The target is a TusA family sulfurtransferase from Reinekea: MSVHQNHTEQESRLRIDTKTMRCPMPLLKLKMALSQCQVGTCIELEATDAGSKKDIPAYIELTKHRLVEQRDADGVYTFCIIKGE

The starting binder is a nanobody (VHH) of 115 residues: QVQLQESGGGLVQAGGSLRLSCAASGSISKDGFITWYRQAPGKQREWVATMLDEGLPLYASSVEGRFTLSRDNAKNTVYLQMNSLKPEDTAVYYCNLLERFQYYWGQGTQVTVSS

Co-folded model of the target and the binder:
Amino acid sequence: MSVHQNHTEQESRLRIDTKTMRCPMPLLKLKMALSQCQVGTCIELEATDAGSKKDIPAYIELTKHRLVEQRDADGVYTFCIIKGE
Amino acid sequence: QVQLQESGGGLVQAGGSLRLSCAASGSISKDGFITWYRQAPGKQREWVATMLDEGLPLYASSVEGRFTLSRDNAKNTVYLQMNSLKPEDTAVYYCNLLERFQYYWGQGTQVTVSS
């Protein structure tokens, strides 16, 4: 059994802080980052705009990207999205 | 360098309609977003509507159902059809392009809705 050939450390990861921004900027920043990263990149976006809770999942559902995590902690919403085809 | 020109503003009675245009003087890349904002006297600039590169319009809740975005591919122009106008829609309307993490603004067009 060989476990030394697989590394999750090679996965790309981008962080986007939109906590001081209002709608539509969190979604627009997300879309721009998705257009410029490679397939498989994990984007972690933080927002405090309440509209983002609805708009980001709704947008991702229309794409080939995957929303793999969504959490709310102390009024900060975090979205983790994997770039699809 | 893209330049934006708004037009179509004016004075209209409450309940009336106006159509704003945002004409771009150069190519807008697939990664660019055209957005309408407005600013009333003494208020912060407020988002109105955004045309995504896939033709999917997004609207602020205050205008949803009354305003409609569209695009004329032949003229490289985005339109904002504003129906059922209210005095609270009175503002300078700005066209904005967000492209390659830079913002480009038009000069604005005044919309005044009288009662």
């Amino acid at each position: 059994m060989s476990v030394h050939q697989n590394h999750t450390e090679q996965e790309s990861r981008l962080r986007i802080d939109t906590k001081t921004m209002r709608c539509p900027m969190p979604l627009l920043k997300l879309k721009m980052a998705l257009s410029q990263c490679q397939v498989g990149t994990c984007i972690e976006l933080e927002a405090t705009d309440a509209g983002s809770k609805k708009d980001i999942p709704a947008y991702i559902e229309l794409t080939k990207h995957r929303l793999v995590e969504q959490r709310d902690a102390d009024g900060v919403y975090t979205f983790c999205i994997i770039k699809g085809e | 360098q893209v330049q934006l020109q708004e037009s179509g503003g004016g004075l209209v009675q409450a309940g009336g309609s106006l159509r704003l245009s945002c004409a771009a003087s150069g190519s807008i890349s697939k990664d660019g977003f055209i957005t309408w904002y407005r600013q009333a006297p003494g208020k912060q600039r407020e988002w109105v509507a955004t045309m995504l590169d896939e033709g999917l319009p997004l609207y602020a809740s205050s205008v949803e159902g009354r305003f409609t975005l569209s695009r004329d591919n032949a003229k490289n122009t985005v339109y904002l059809q504003m129906n059922s106008l209210k005095p609270e829609d009175t503002a300078v309307y700005y066209c904005n392009l967000l492209e390659r993490f830079q913002y480009y603004w038009g000069q604005g067009t005044q919309v005044t809705v009288s009662s």

The site on the target is mostly helical. One stretch runs from the loop residues Cys23 and Pro24 through Met25, Leu27, Leu28, Lys31, Met32, Ser35 and Gln36. Another supplies Asp55, Ala58, Tyr59 and Leu62, with Thr63 in the following loop. Both chains are numbered sequentially, with no antibody scheme. Every structure and outcome here is computed, and none is measured.

## Round 1: F33W

The starting design, our first lead, has no reliable modelled placement on the target, so its contacts are unknown. What happens when F33W enlarges the aromatic ring of Phe33 in CDR1?

Result: Predicted binding is reduced, and Phe33 stays. The placement is still uncertain, so no contact explains the drop.

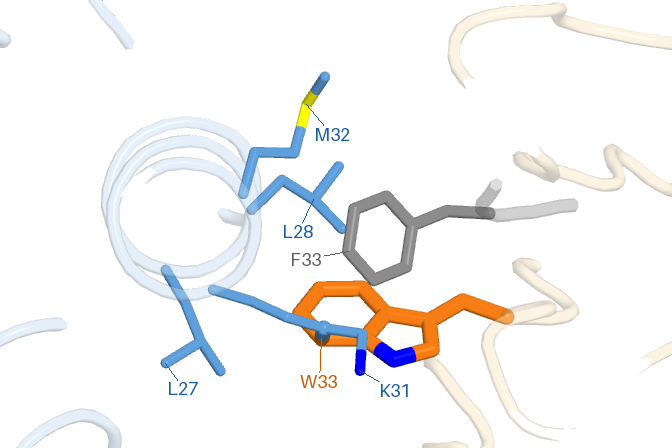
F33W beside target Leu27, Leu28, Lys31 and Met32, with the old side chain gray, the new one orange and target residues blue. Dashes in these pictures mark polar contacts in a single prediction; the text follows the consensus of the predictions, so the two can differ.

## Round 2: F33G and D53S

F33G removes that ring altogether, while D53S swaps an acid in CDR2 for a small hydroxyl side chain. How does the pair fare?

Result: It ranks lower and is dropped. Without a dependable model of the complex, neither substitution can be singled out.

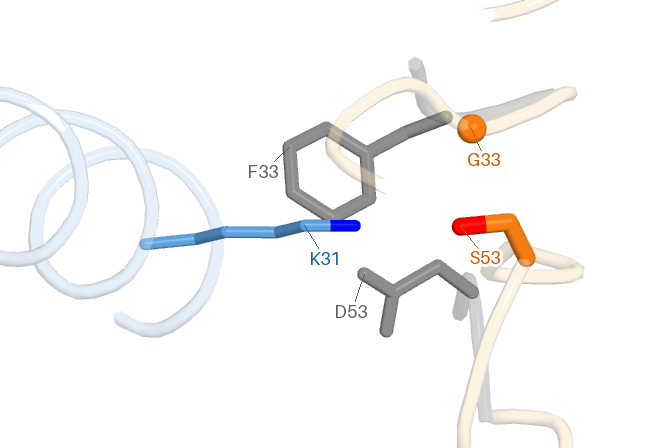
F33G and D53S near target Lys31, with the old binder laid onto the new pose.

## Round 3: L52E

L52E puts a negative charge in place of the hydrophobic Leu52 in CDR2. Which way does predicted affinity move?

Result: Predicted affinity falls, and leucine is retained. The position may prefer a nonpolar side chain, though there are no trustworthy contacts to show it.

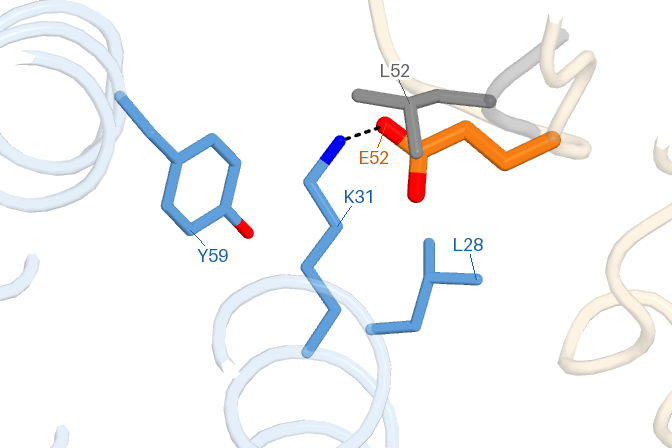
L52E with target Leu28, Lys31 and Tyr59.

## Round 4: D53L and L58N

Within CDR2, D53L makes a charged position hydrophobic and L58N makes a hydrophobic one polar. What does this exchange do?

Result: The pair is predicted to be deleterious and is discarded. The binder still has no settled orientation, leaving the cause open.

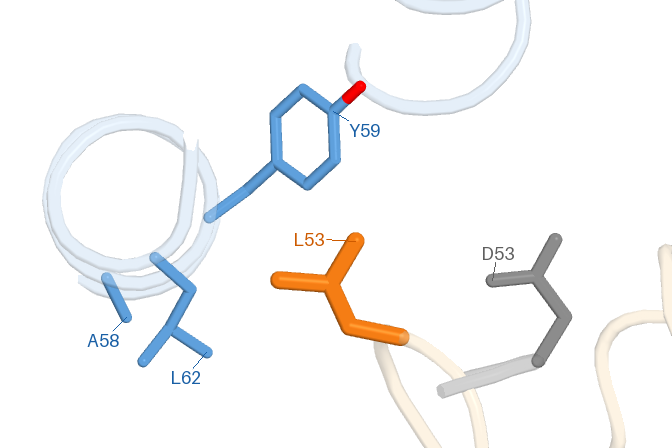
D53L near target Ala58, Tyr59 and Leu62, with the old binder laid onto the new pose.

## Round 5: F33V and L52T

F33V in CDR1 and L52T in CDR2 both introduce smaller, beta-branched side chains. How does the variant compare with the current lead?

Result: It ranks lower, so the starting design remains. Its position on the target is too uncertain to suggest why.

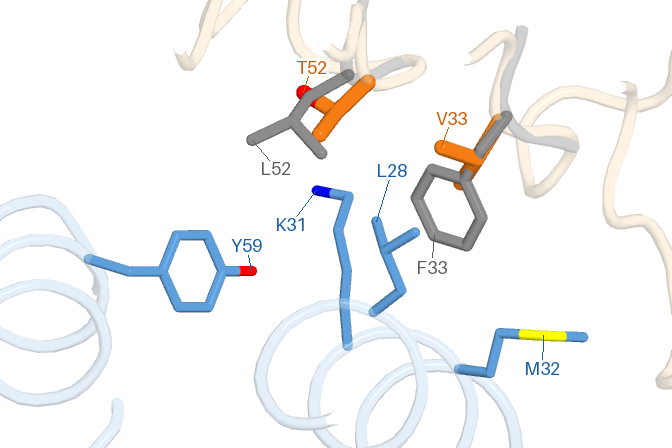
F33V and L52T with target Leu28, Lys31, Met32 and Tyr59.

## Round 6: L52R

L52R gives the binder's position 52 a long, positively charged side chain. What follows?

Result: Predicted binding is reduced, again without a reliable complex, and Leu52 stays. Since both charges do worse than leucine, its nonpolar character probably matters.

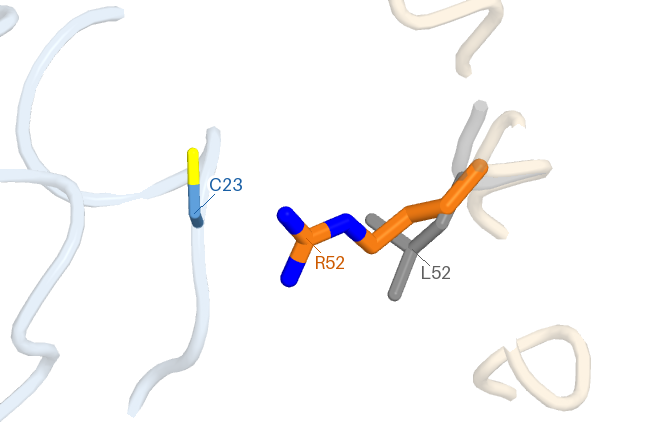
L52R near target Cys23, with the old binder laid onto the new pose.

## Round 7: Y103L

In CDR3, Y103L replaces an aromatic ring and its hydroxyl with an aliphatic side chain. What is the effect?

Result: The substitution is predicted to be about neutral and is not kept. Leu103 makes no consistent contact with the target.

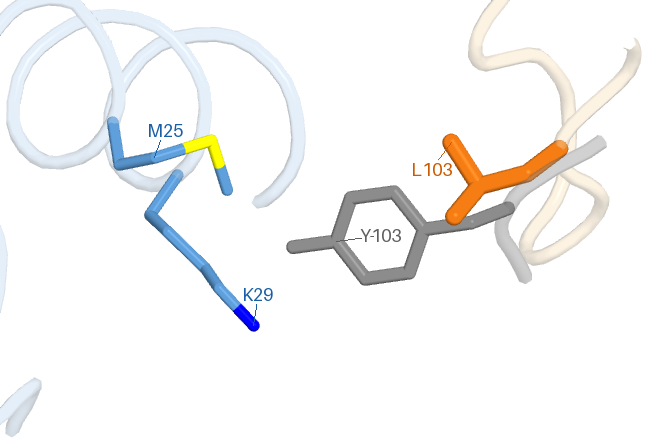
Y103L with target Met25 and Lys29.

## Round 8: F33A and L58I

F33A trims the CDR1 ring to a methyl group, and L58I moves a branch point in CDR2 closer to the backbone. Where does this pair rank?

Result: It ranks higher and becomes the current lead. The model now places the binder clearly, with Ala33 against target Lys31 and Ile58 against target Asp55. A small residue at 33 may let the helix approach, but the two substitutions share the credit.

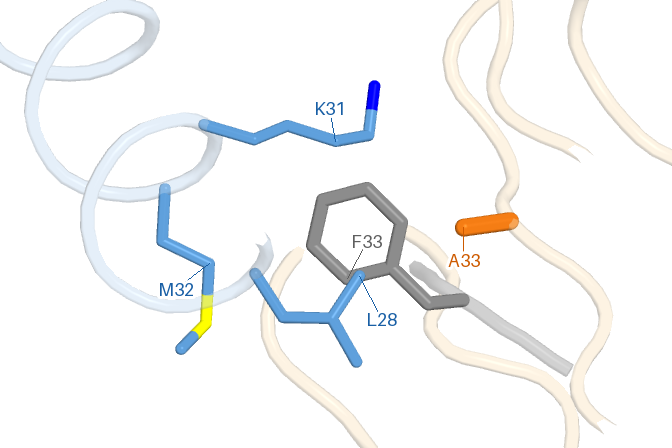
F33A with target Leu28, Lys31 and Met32.

## Round 9: L56M and F101Q

Leu56 in CDR2 lies against target Ala58, Tyr59 and Leu62, while Phe101 in CDR3 meets target Met32 and Gln36. What do L56M and F101Q do together?

Result: Predicted affinity rises, and both are carried forward. Each new residue keeps the same partners, so the contacts do not explain the gain. Flexible methionine may fit the hydrophobic patch better, or glutamine may suit the polar edge at target Gln36.

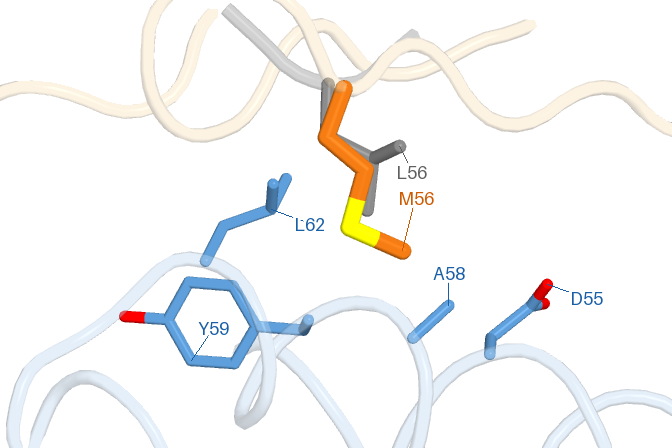
L56M with target Asp55, Ala58, Tyr59 and Leu62.

## Round 10: A33M

The binder's Ala33 rests on target Lys31. What happens when A33M lengthens this CDR1 side chain?

Result: Predicted binding is sharply reduced, and alanine stays. Met33 reaches target Leu28 as well as Lys31, and binder Leu52 now also touches that lysine. More contact need not mean a better fit: the added bulk probably crowds the helix.

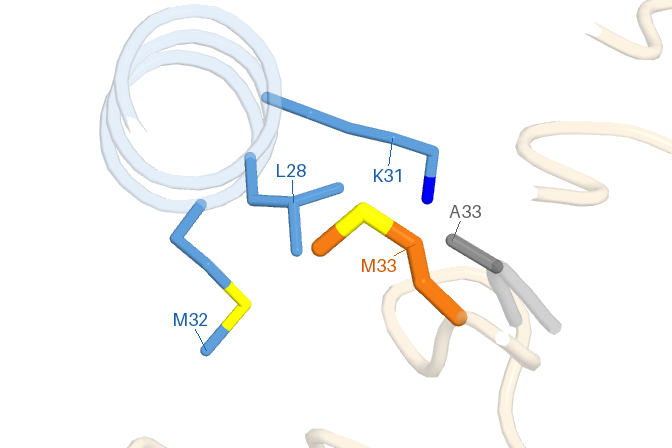
A33M with target Leu28, Lys31 and Met32.

## Round 11: G32R

Gly32 in CDR1 only grazes target Lys31. How does G32R, which adds a long cationic side chain, fare?

Result: Predicted binding is improved, making this the current lead. Arg32 still only grazes the lysine, but its neighbours rearrange. Binder Glu54 gains a salt bridge to target Lys31 and contact with target Tyr59, while binder Asp31 loses its backbone hydrogen bond to the lysine and Asp53 its salt bridge. The benefit seems indirect, perhaps through loop shape.

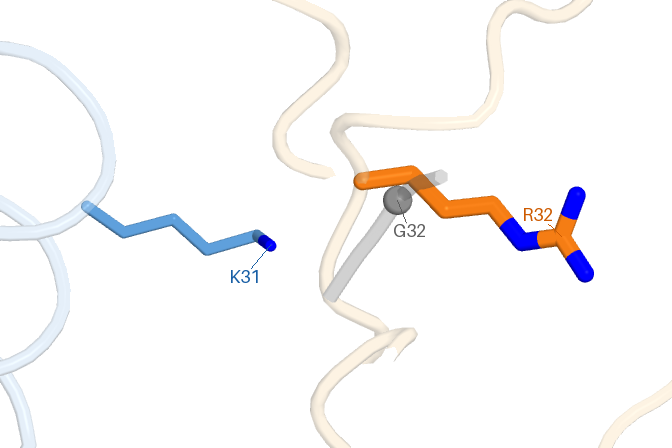
G32R beside target Lys31.

## Round 12: L52I

Leu52 in CDR2 sits against target Leu27 and Tyr59. L52I keeps its size and hydrophobicity but shifts the branch. What is the outcome?

Result: Predicted affinity falls steeply, and leucine is retained. The model can no longer place the binder reliably. This spot seems to need leucine's shape as well as its nonpolar character.

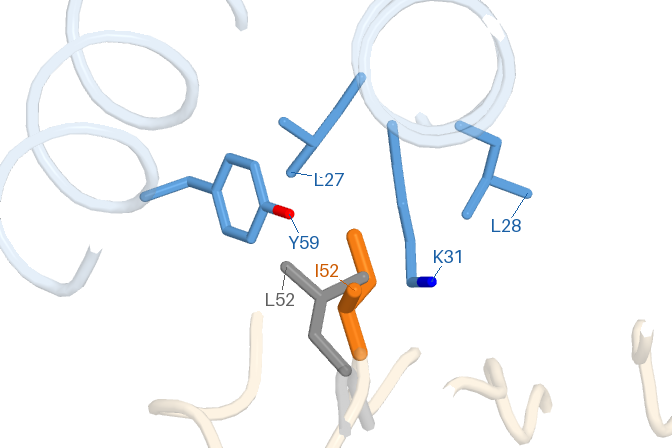
L52I with target Leu27, Leu28, Lys31 and Tyr59.

## Round 13: D31E and Y103G

Asp31 in CDR1 touches target Ser35, and Tyr103 in CDR3 lies on target Met32. What comes of lengthening the acid with D31E and deleting the ring with Y103G?

Result: The variant ranks far lower and is dropped. Glu31 merely brushes target Lys31 and Ser35, and Gly103 has no stable contact. Binder Leu98 loses target Met32, and binder Gln101 its hydrogen bond to target Ser35. Binder Glu54 loses target Leu62 but gains a hydrogen bond to target Tyr59. Loosened CDR3 packing is a plausible cause, though either substitution could be responsible.

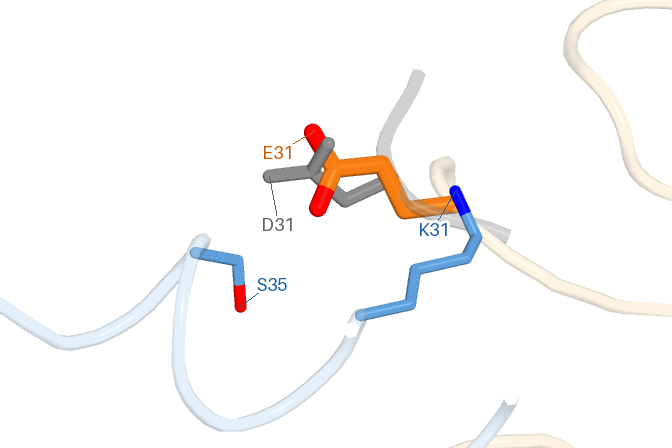
D31E with target Lys31 and Ser35.

## Round 14: E54Y

Glu54 in CDR2 forms a salt bridge with target Lys31 and contacts target Tyr59 and Leu62. What happens when E54Y trades its charge for an aromatic ring?

Result: The substitution is predicted to be beneficial and is kept. Tyr54 lies against target Leu62 and Thr63. Binder Asp53 recovers its salt bridge to target Lys31, and also hydrogen-bonds to and presses against target Tyr59. The gain could come from the ring or from removing an acid that competes with Asp53.

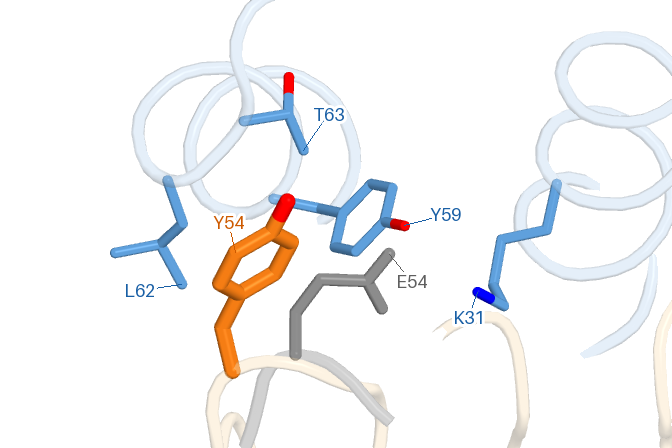
E54Y with target Lys31, Tyr59, Leu62 and Thr63.

## Round 15: R32N

Arg32 in CDR1 makes only glancing contact with target Lys31. How does R32N, a change to a short neutral amide, compare?

Result: Predicted affinity rises, and Asn32 joins the current lead. It too hardly touches the target, but binder Asp31 gains a salt bridge to target Lys31 and a hydrogen bond to target Ser35. Binder Tyr54 picks up target Tyr59, while binder Gln101 loses target Met32. Asparagine may position the neighbouring acid better than glycine or arginine does.

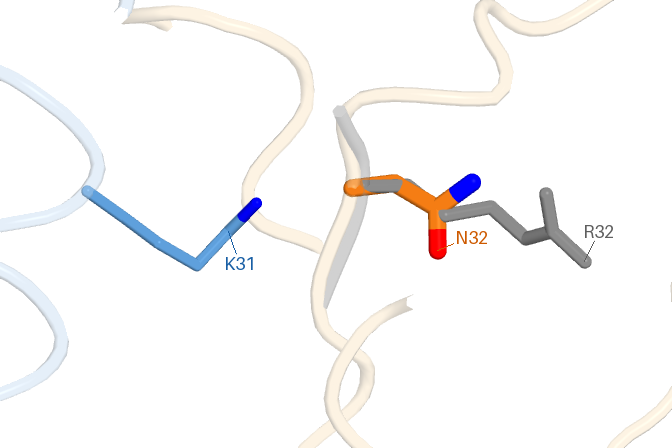
R32N beside target Lys31.

## Round 16: M56F

Met56 in CDR2 spans target Asp55, Ala58, Tyr59 and Leu62. What does the rigid ring of M56F do here?

Result: Predicted binding is essentially unchanged, so methionine stays. Phe56 keeps those partners except Asp55, and binder Tyr54 loses target Tyr59. The patch appears to accept differently shaped hydrophobic residues.

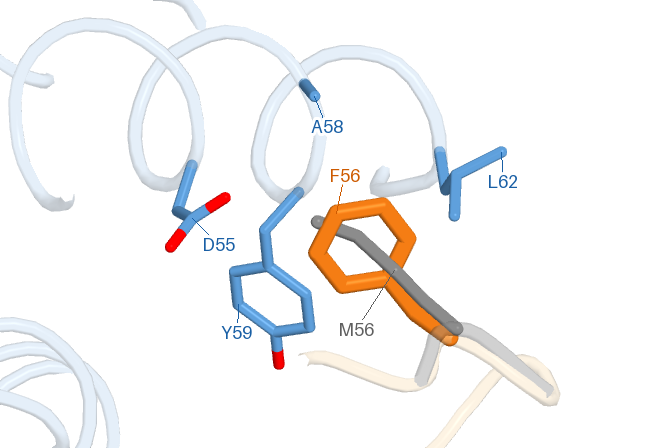
M56F with target Asp55, Ala58, Tyr59 and Leu62.

## Round 17: D53S and L98I

Asp53 in CDR2 pairs with target Lys31 and hydrogen-bonds to target Tyr59, while Leu98 in CDR3 covers target Leu28 and Met32. How do D53S and L98I fare together?

Result: They are predicted to be strongly deleterious and are discarded. The binder loses its defined placement. Serine cannot form the salt bridge, and isoleucine may fit the helix poorly, but their effects are not separated.

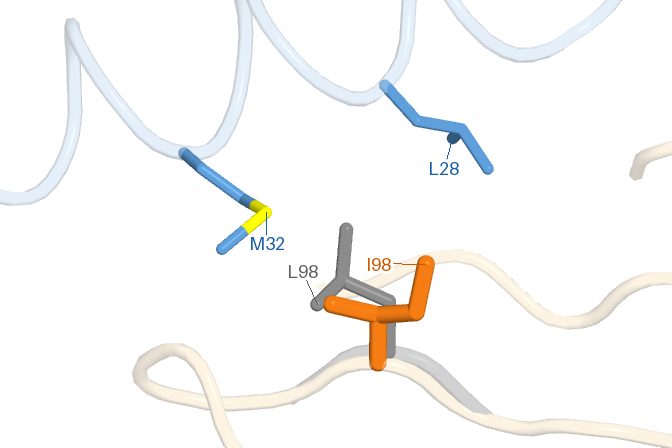
L98I with target Leu28 and Met32, with the variant laid onto the earlier design's pose.

## Round 18: Y54A

Tyr54 in CDR2 touches target Tyr59, Leu62 and Thr63. What happens when Y54A cuts it back to a methyl group?

Result: The variant ranks about level with the current lead, which keeps tyrosine. Ala54 still meets target Tyr59 and Leu62. This suggests that the gain in round 14 owes more to losing glutamate than to adding a ring.

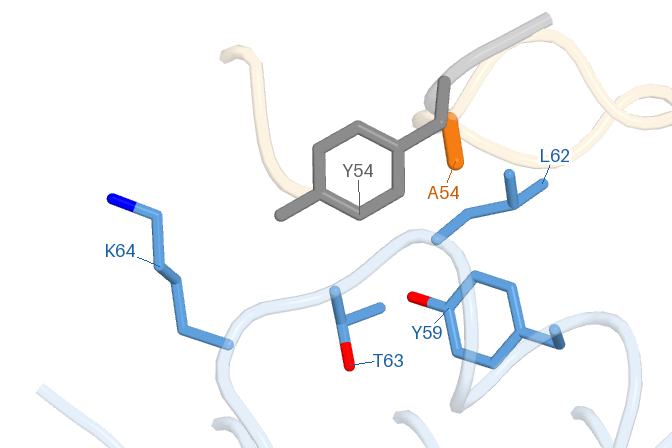
Y54A with target Tyr59, Leu62, Thr63 and Lys64.

## Round 19: I58V and R100K

Ile58 in CDR2 rests on target Asp55, and Arg100 in CDR3 skims target Met32 and Ser35. I58V removes one carbon, and R100K keeps the positive charge. What is their joint effect?

Result: Predicted binding is greatly reduced, and neither is kept. No reliable complex remains to show which is responsible. Even chemically conservative substitutions can carry a large predicted cost.

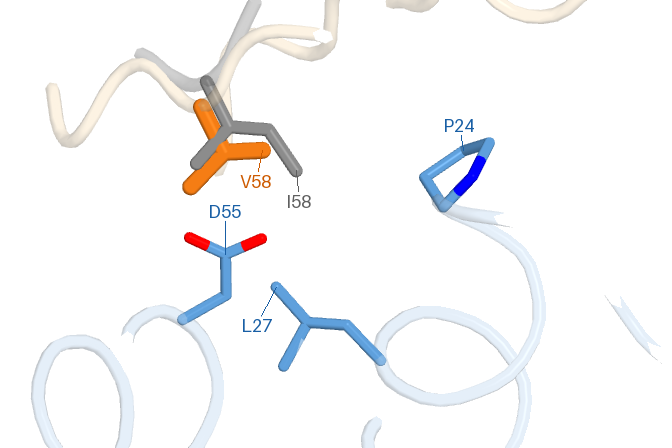
I58V with target Pro24, Leu27 and Asp55.

## The final design

The best design overall is the lead from round 15: QVQLQESGGGLVQAGGSLRLSCAASGSISKDNAITWYRQAPGKQREWVATMLDYGMPIYASSVEGRFTLSRDNAKNTVYLQMNSLKPEDTAVYYCNLLERQQYYWGQGTQVTVSS

It differs from the start by G32N, F33A, E54Y, L56M, L58I and F101Q, ranks far higher, and has a confidently predicted interface.

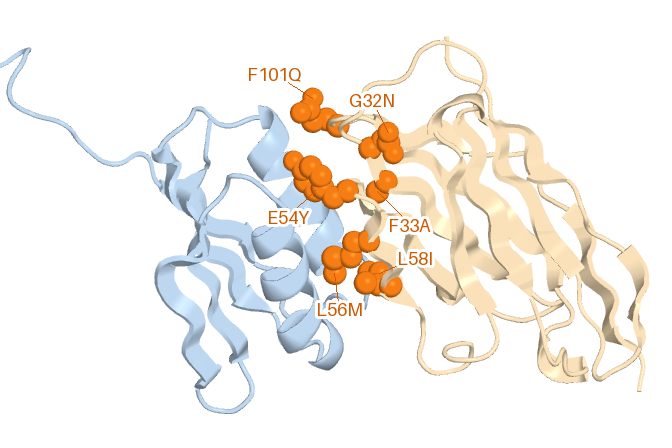
The final complex, with the target pale blue, the binder pale orange and side chains that differ from the start as orange spheres.

## What this target wants

The predictions favor a binder that meets target Lys31 with acids and covers the surrounding helices with hydrophobic side chains. Binder Asp31 and Asp53 both form salt bridges to that lysine, and hydrogen-bond to target Ser35 and Tyr59 respectively. Nearby on the binder, alanine suits position 33, asparagine does best of the residues tried at 32, and an uncharged residue, tyrosine or alanine, serves at 54.

For packing, the models favor Leu52 against target Leu27 and Tyr59, methionine or phenylalanine at 56 over target Ala58, Tyr59 and Leu62, and Ile58 against target Asp55. Framework Trp47, never varied, covers target Cys23 and Pro24. In CDR3, Leu98 meets target Leu28 and joins Tyr103 on target Met32, while Gln101 engages target Ser35 and Gln36.

The predictions argue against bulk at binder position 33, charge or beta-branching at 52, and glutamate at 54. They also advise caution in replacing binder Asp31, Asp53, Ile58, Leu98 or Arg100, or in stripping the side chain from Tyr103, although those losses all come from paired substitutions.